User: The antibody covers a patch of strands, loops and adjoining helices on a DUF6894 domain-containing protein from Rhizobiaceae. How should I read changes to this interface?

Target: MPQRYFFHIRKHNHLQLDPEGVELPSHTAALEEAVEAARELLAVKVRNGEVVNGDQFEITDEKGQIIHVLPFRSVLRLKD

Starting Fv: VH: QVQLQQSGPELEKPGASVKISCKASGYTDTNYYMNWVKQSHGKSLEWIGLIDSETGRTSYNQKFRGKATLTVDKSSSTAYMDLLSLTSEDSAVYFCARSDIGETSFAYWGSGTPVTVSS VL: DIELTQSPAIMSASPGEKVTMTCSASSSVSYVHWYQQKSGTSPKRWIYDTSNLDSGVPGRFSGSGSGNSYSLTISSVEAEDDATYYCQQTLEFPYTFGSGTKVEIK

Predicted starting complex, target first:
Amino acid sequence: MPQRYFFHIRKHNHLQLDPEGVELPSHTAALEEAVEAARELLAVKVRNGEVVNGDQFEITDEKGQIIHVLPFRSVLRLKD
Amino acid sequence: QVQLQQSGPELEKPGASVKISCKASGYTDTNYYMNWVKQSHGKSLEWIGLIDSETGRTSYNQKFRGKATLTVDKSSSTAYMDLLSLTSEDSAVYFCARSDIGETSFAYWGSGTPVTVSS
Amino acid sequence: DIELTQSPAIMSASPGEKVTMTCSASSSVSYVHWYQQKSGTSPKRWIYDTSNLDSGVPGRFSGSGSGNSYSLTISSVEAEDDATYYCQQTLEFPYTFGSGTKVEIK
Repeated sequence: MPQRYFFHIRKHNHLQLDPEGVELPSHTAALEEAVEAARELLAVKVRNGEVVNGDQFEITDEKGQIIHVLPFRSVLRLKD
Repeated sequence: QVQLQQSGPELEKPGASVKISCKASGYTDTNYYMNWVKQSHGKSLEWIGLIDSETGRTSYNQKFRGKATLTVDKSSSTAYMDLLSLTSEDSAVYFCARSDIGETSFAYWGSGTPVTVSS
Repeated sequence: DIELTQSPAIMSASPGEKVTMTCSASSSVSYVHWYQQKSGTSPKRWIYDTSNLDSGVPGRFSGSGSGNSYSLTISSVEAEDDATYYCQQTLEFPYTFGSGTKVEIK
């Protein structure tokens, strides 16, 4: 059942809204898309020497229900 | 630091509703999630849902859809949970718990609100 | 829903003993969190993101694991460690908790 998902970026004291959203077939597809997008955004931050901080996706459906909370750092595989 | 003070114990009849409050004190950013947790019989912990303190957007555990409603009042730094159509199965201790942006663990927990539904 | 199974449900230990409890997930998770709850009190965050001790948590506690299997270890238990410990996953909604491991200190 396709529907429109919005990939808002929650930063420290700032919400960057996704005004258009993306039509995707399921909640699972939306999460997979968010993971890939988070990896791409972190790659840019790493390339630019920027701090990988506490940014996250707050993914909502068309009704404004939160479907996922995905911290960007949660898509990294880091071990001491 | 951040402290979460919950409203006091509730004794209610079946079919009633109750509104539980969770007031944050100390320095508090407006950018966090307030989670709500049910603890039955002093053991089981069940996540009810969360509310974004900035936007008021919510997510509910499907088990609690229609039972629980979450709201926030940003001006008073207070989150609320309404429990509707109470039954004896709703008798439990209810906690609010805060998770900050970028973290999903519950860093701060409220004192808990016991709710008892008598027959 | 991701189910978390904690083992053992109850354990007894004498001061100075090493104890280990486990948290097993029904599907792979990236990390778990641990909470300590003493009788009549609220849970407290104890260990987050699998292995990070919260502020004020004694160094005798440690957390480890990956995928489906996580553990909390107390290297040398003390009387104040008498509590129930819960694991939690927050990979996906609904967030879920394990049923707890009650540690009783003799």

Advisor: Every structure and binding verdict here comes from computation, not experiment. H: and L: mark the antibody's heavy and light chains, each numbered sequentially, and unprefixed residues belong to the target. Each mutant is compared with the parent sequence, the best design so far.

User: What does H:N31→P/H:T58→M/L:S30→L do?

Advisor: Predicted affinity rises, and this becomes the parent sequence. In CDR-L1, L:L30 packs against helical V75, where serine had no steady contact, while L:L91 and L:E92 gain contact with L31. H:P31 only grazes the target, and H:M58 keeps the backbone hydrogen bond to I66. The added hydrophobic packing plausibly helps, though no substitution is isolated.

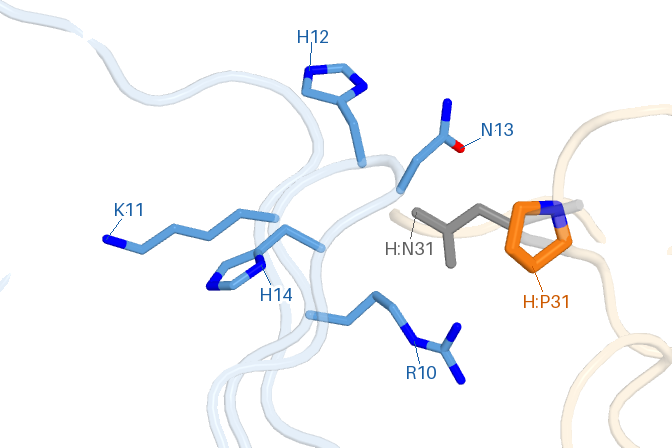
H:N31→P near R10, K11, H12, N13 and H14, with the old side chain gray, the new one orange and target residues blue. In every panel, a dashed line is a polar contact in that particular model; some don't hold up in repeat predictions, and the text doesn't count them.

User: And H:T55→Y/H:R57→N/L:L91→I?

Advisor: This mutant is less likely to bind, by the model. In CDR-H2, H:Y55 gains packing on R10 and L15, but neutral H:N57 cannot keep arginine's salt bridge to E58. L:I91 loosens against L31, and L:L30 leaves V75. The losses apparently outweigh the gain, so the parent stays.

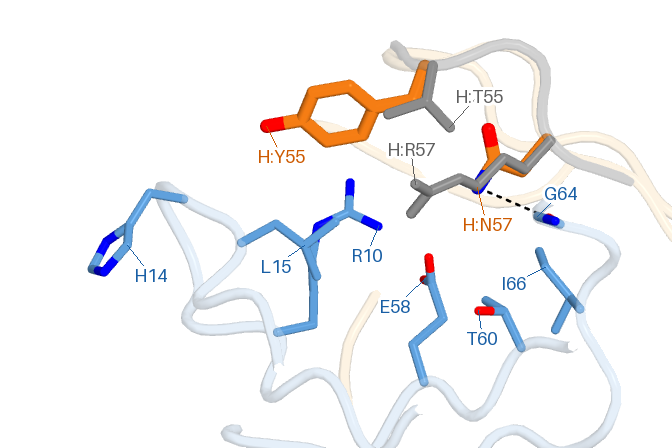
H:R57→N and H:T55→Y with R10, H14, L15, E58, T60, G64 and I66.

User: How about H:P31→E/L:L30→E?

Advisor: Predicted affinity falls. H:E31 forms a salt bridge with R10 and L:E30 another with R77, but the packing of L:L30 on V75 and L:E92 on L31 disappears. Exposed ion pairs may repay too little for the lost nonpolar contact.

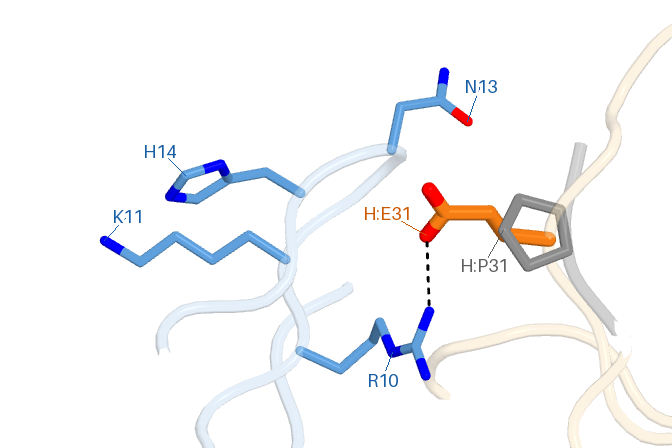
H:P31→E beside R10, K11, N13 and H14.

User: What follows from H:G102→Y/L:L30→Q/L:F93→V?

Advisor: The set is predicted to be very harmful. In CDR-H3, H:Y102 reaches H12 and G54 but gives up glycine's backbone hydrogen bond to Q56. L:Q30 merely brushes V75, and the smaller L:V93 keeps I67 while losing I66. Any of these could contribute, despite new contacts elsewhere with H68 and V69.

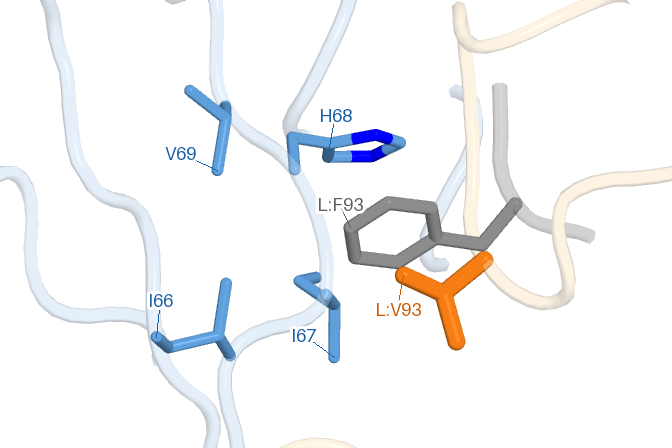
L:F93→V next to I66, I67, H68 and V69.

User: What about H:M58→T/L:Y31→E/L:F93→I?

Advisor: This combination is predicted to be harmless but no better, so the parent stays. H:T58 preserves the bond to I66, which uses only backbone atoms, and L:I93 covers I66 and I67 as phenylalanine does. L:E31 largely loses tyrosine's contact with S74, perhaps offset by new heavy-chain packing on T60 and V69.

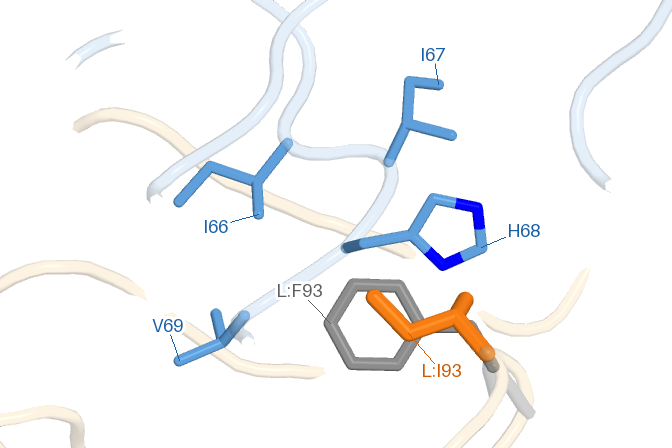
L:F93→I alongside I66, I67, H68 and V69.

User: How does H:D52→A/L:Y95→V fare?

Advisor: It is more likely to bind, by the model, and becomes the parent sequence. H:D52 pairs with R10 but also sits close to negatively charged E58. Alanine removes both interactions, and relief of the repulsion may matter more. L:V95 has no steady contact, where tyrosine only grazed V69. Elsewhere, H:P31 gains R10, L:F93 gains V69, and L:E92 hydrogen-bonds to T28.

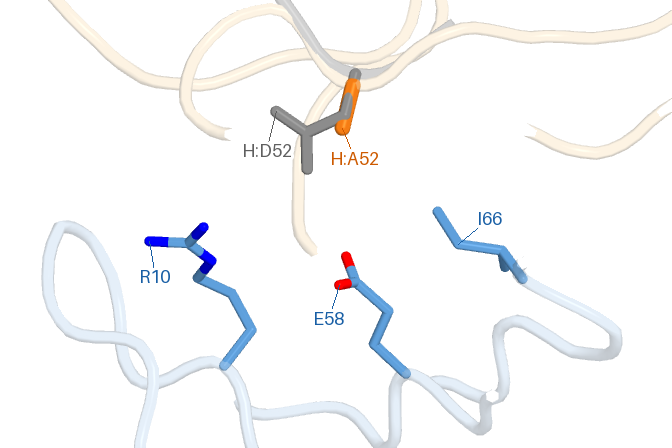
H:D52→A with R10, E58 and I66.

User: And H:Y33→F/H:R57→K/L:Y31→M?

Advisor: Predicted affinity falls sharply. In CDR-H1, H:F33 still packs against the strands but lacks the hydroxyl that bonds to Q56 and E58. H:K57 keeps its charge yet loses the E58 salt bridge, while L:M31 retains S74. These conservative swaps suggest that exact polar geometry matters around E58.

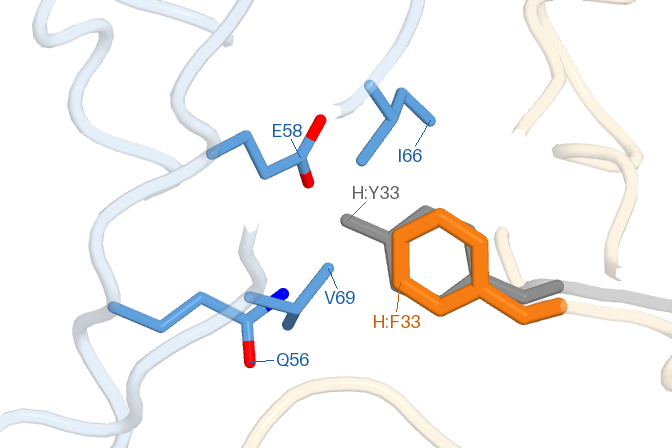
H:Y33→F facing Q56, E58, I66 and V69.

User: What happens with H:I101→G/H:G102→Y?

Advisor: The pair is predicted to be harmful. H:G101 has no side chain to replace isoleucine's packing on R10 and Q56. H:Y102 reaches H12 and G54 and keeps the backbone bond to R73, but again loses the one to Q56. Shifting the bulk along this loop seems a poor trade.

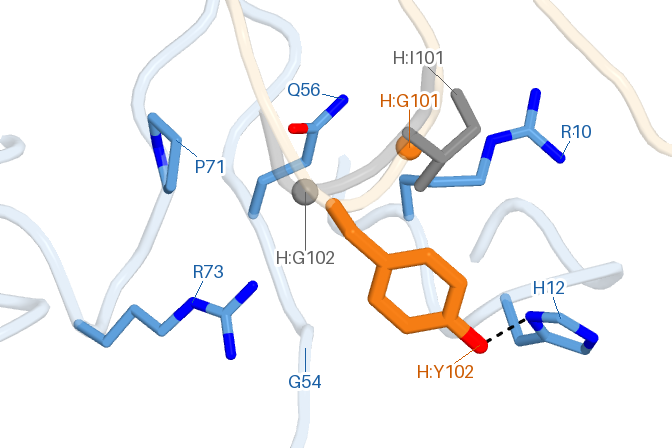
H:I101→G and H:G102→Y among R10, H12, G54, Q56, P71 and R73.

User: What of H:I101→N/L:L91→I?

Advisor: The model makes binding much less likely. H:N101 still touches R10 and adds a hydrogen bond to Q56, and L:I91 still meets L31, so the direct contacts explain little. However, the light chain loses contacts with T28, V69 and V75, suggesting a wider shift in fit.

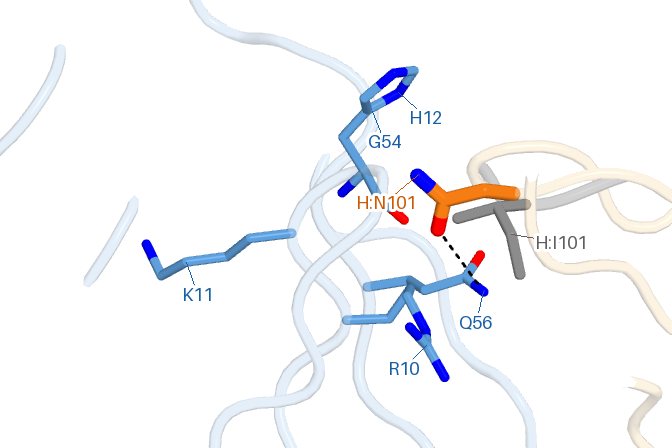
H:I101→N near R10, K11, H12, G54 and Q56.

User: And H:G102→Q/L:L30→S?

Advisor: Predicted affinity falls steeply. H:Q102 rests on G54 but loses the backbone bonds to Q56 and R73, while L:S30 lets go of V75. Both tyrosine and glutamine forfeit the Q56 bond, so glycine may allow a backbone approach that larger residues hinder.

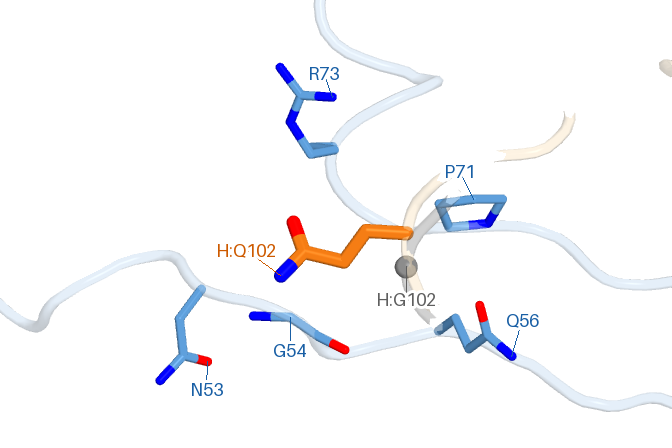
H:G102→Q with N53, G54, Q56, P71 and R73.

User: What does H:R57→F/H:M58→T give?

Advisor: These substitutions are predicted to be strongly harmful. H:F57 packs on I66 but cannot pair with E58. H:T58 keeps its backbone bond and adds a hydrogen bond to Q65. Since that threonine appears in an earlier neutral mutant, losing arginine is the likelier cause.

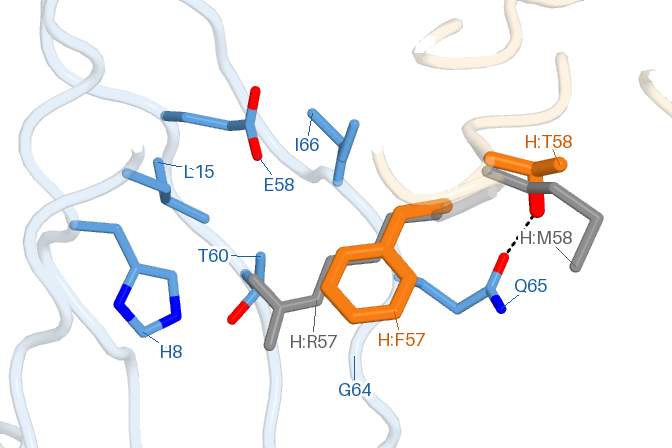
H:R57→F and H:M58→T beside H8, L15, E58, T60, G64, Q65 and I66.

User: How about H:Y33→N/L:L30→Q?

Advisor: This mutant is far less likely to bind, by the model. No reliable bound arrangement emerges, so its contacts cannot be read. Asparagine is probably too short to replace tyrosine's bonds to Q56 and E58 and its packing on V69, and the leucine that covers V75 is gone too.

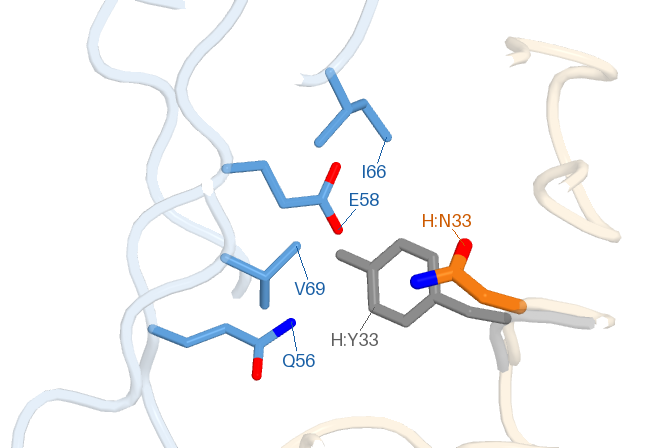
H:Y33→N with Q56, E58, I66 and V69.

User: And H:T30→Y/H:Y33→K?

Advisor: Predicted affinity falls a long way, and the placement of the antibody is again uncertain. H:T30 only skims N13 in the parent, whereas H:Y33 both packs and hydrogen-bonds. Lysine might seem to suit E58, but losing the ring and hydroxyl is the more plausible problem.

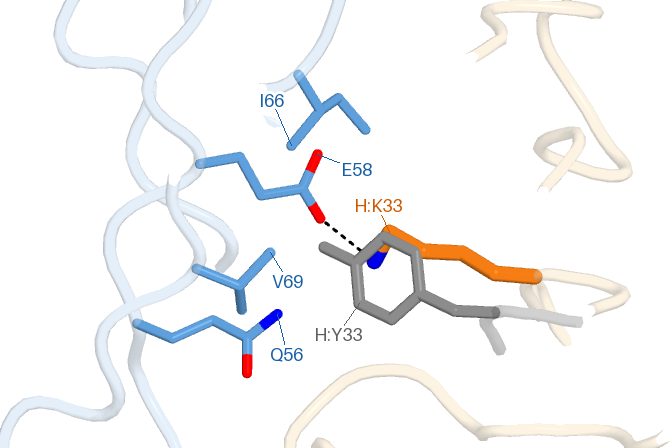
H:Y33→K near Q56, E58, I66 and V69.

User: What comes of H:E54→D/L:L91→Y?

Advisor: The pair is predicted to be helpful and becomes the parent sequence. H:D54 preserves the salt bridge to R10. In CDR-L3, L:Y91 spans L31, V35 and L70, where leucine reached only L31, and L:F93 gains a backbone bond to H68. Fuller coverage of this hydrophobic patch probably outweighs losing the H:P31 packing on R10 and the L:E92 bond to T28.

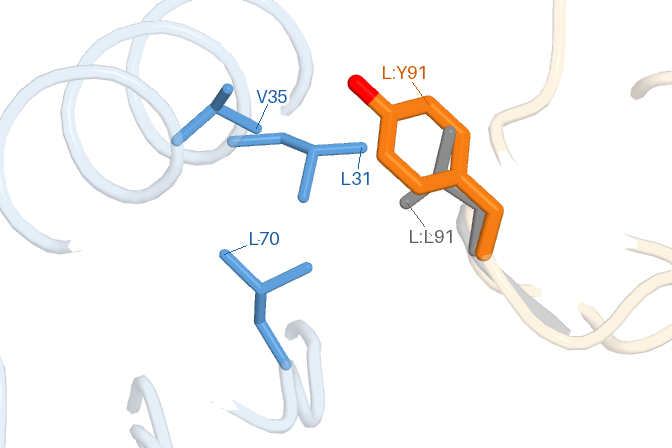
L:L91→Y against L31, V35 and L70.

User: What about H:D54→Y/L:L30→W?

Advisor: Binding becomes much less likely in the model. H:Y54 loses the R10 salt bridge and finds no steady partner. L:W30 spreads over V35, R39, V75 and R77, but L:Y91 loses L70, and H:R57 loses H8 and T60. The lost charge, displacement by the bulky ring, or both could be responsible.

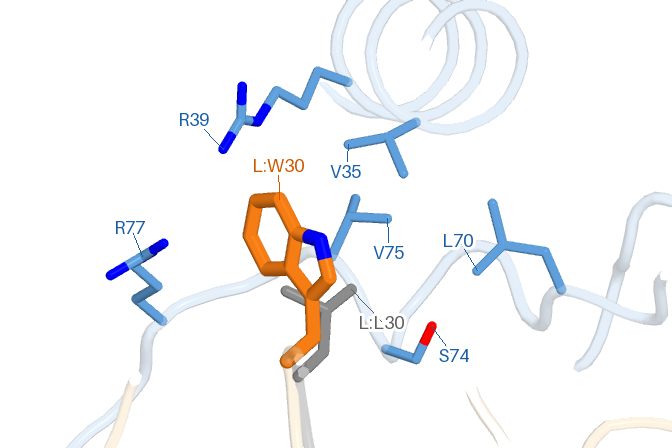
L:L30→W with V35, R39, L70, S74, V75 and R77.

User: And H:P31→I/L:E92→D?

Advisor: Predicted affinity is essentially unchanged, so the parent stays. H:I31 packs on N13, which proline only brushes, while the shorter L:D92 keeps L31 but loses H68. The small gain and loss may cancel.

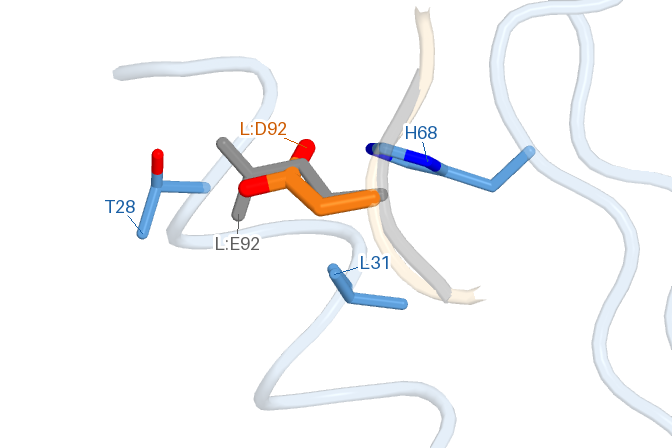
L:E92→D near T28, L31 and H68.

User: Which design is best overall?

Advisor: It carries H:N31→P/H:D52→A/H:E54→D/H:T58→M/L:S30→L/L:L91→Y/L:Y95→V. It is predicted to bind far better than the start, with a confidently modelled interface.

Final Fv: VH: QVQLQQSGPELEKPGASVKISCKASGYTDTPYYMNWVKQSHGKSLEWIGLIASDTGRMSYNQKFRGKATLTVDKSSSTAYMDLLSLTSEDSAVYFCARSDIGETSFAYWGSGTPVTVSS VL: DIELTQSPAIMSASPGEKVTMTCSASSSVLYVHWYQQKSGTSPKRWIYDTSNLDSGVPGRFSGSGSGNSYSLTISSVEAEDDATYYCQQTYEFPVTFGSGTKVEIK

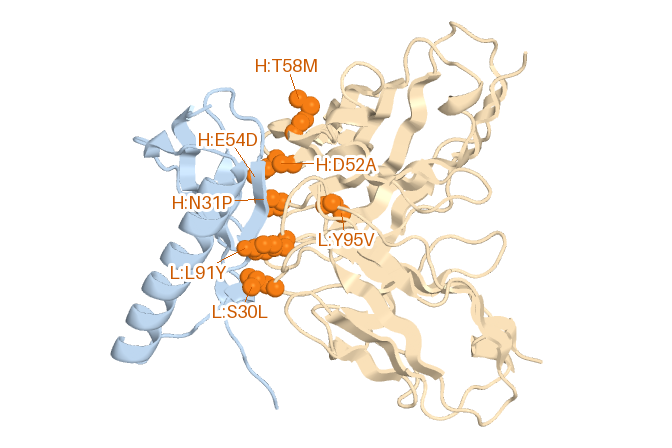
The whole final complex, with the target pale blue, the binder pale orange and side chains that differ from the start as orange spheres.

User: What does this target want from a binder?

Advisor: The predictions favor a precise polar fit on the strands and hydrophobic cover on the helices, though substitutions come in groups, so individual roles are inferred. The heavy chain does best with H:Y33 bonding to Q56 and E58, H:R57 lying by H8, T60 and I66, an acid at H:54 for R10, nonpolar H:I101, and H:G102 bringing its backbone to Q56. H:58 binds I66 through its backbone and accepts threonine or methionine.

On the light chain, they favor leucine at L:30 for V75, tyrosine at L:91 for L31, V35 and L70, and a sizeable hydrophobe at L:93 along I67. They disfavor an acid at H:52 beside E58, bulk at H:102, polar or oversized residues at L:30, and replacing H:Y33 or H:R57, even conservatively.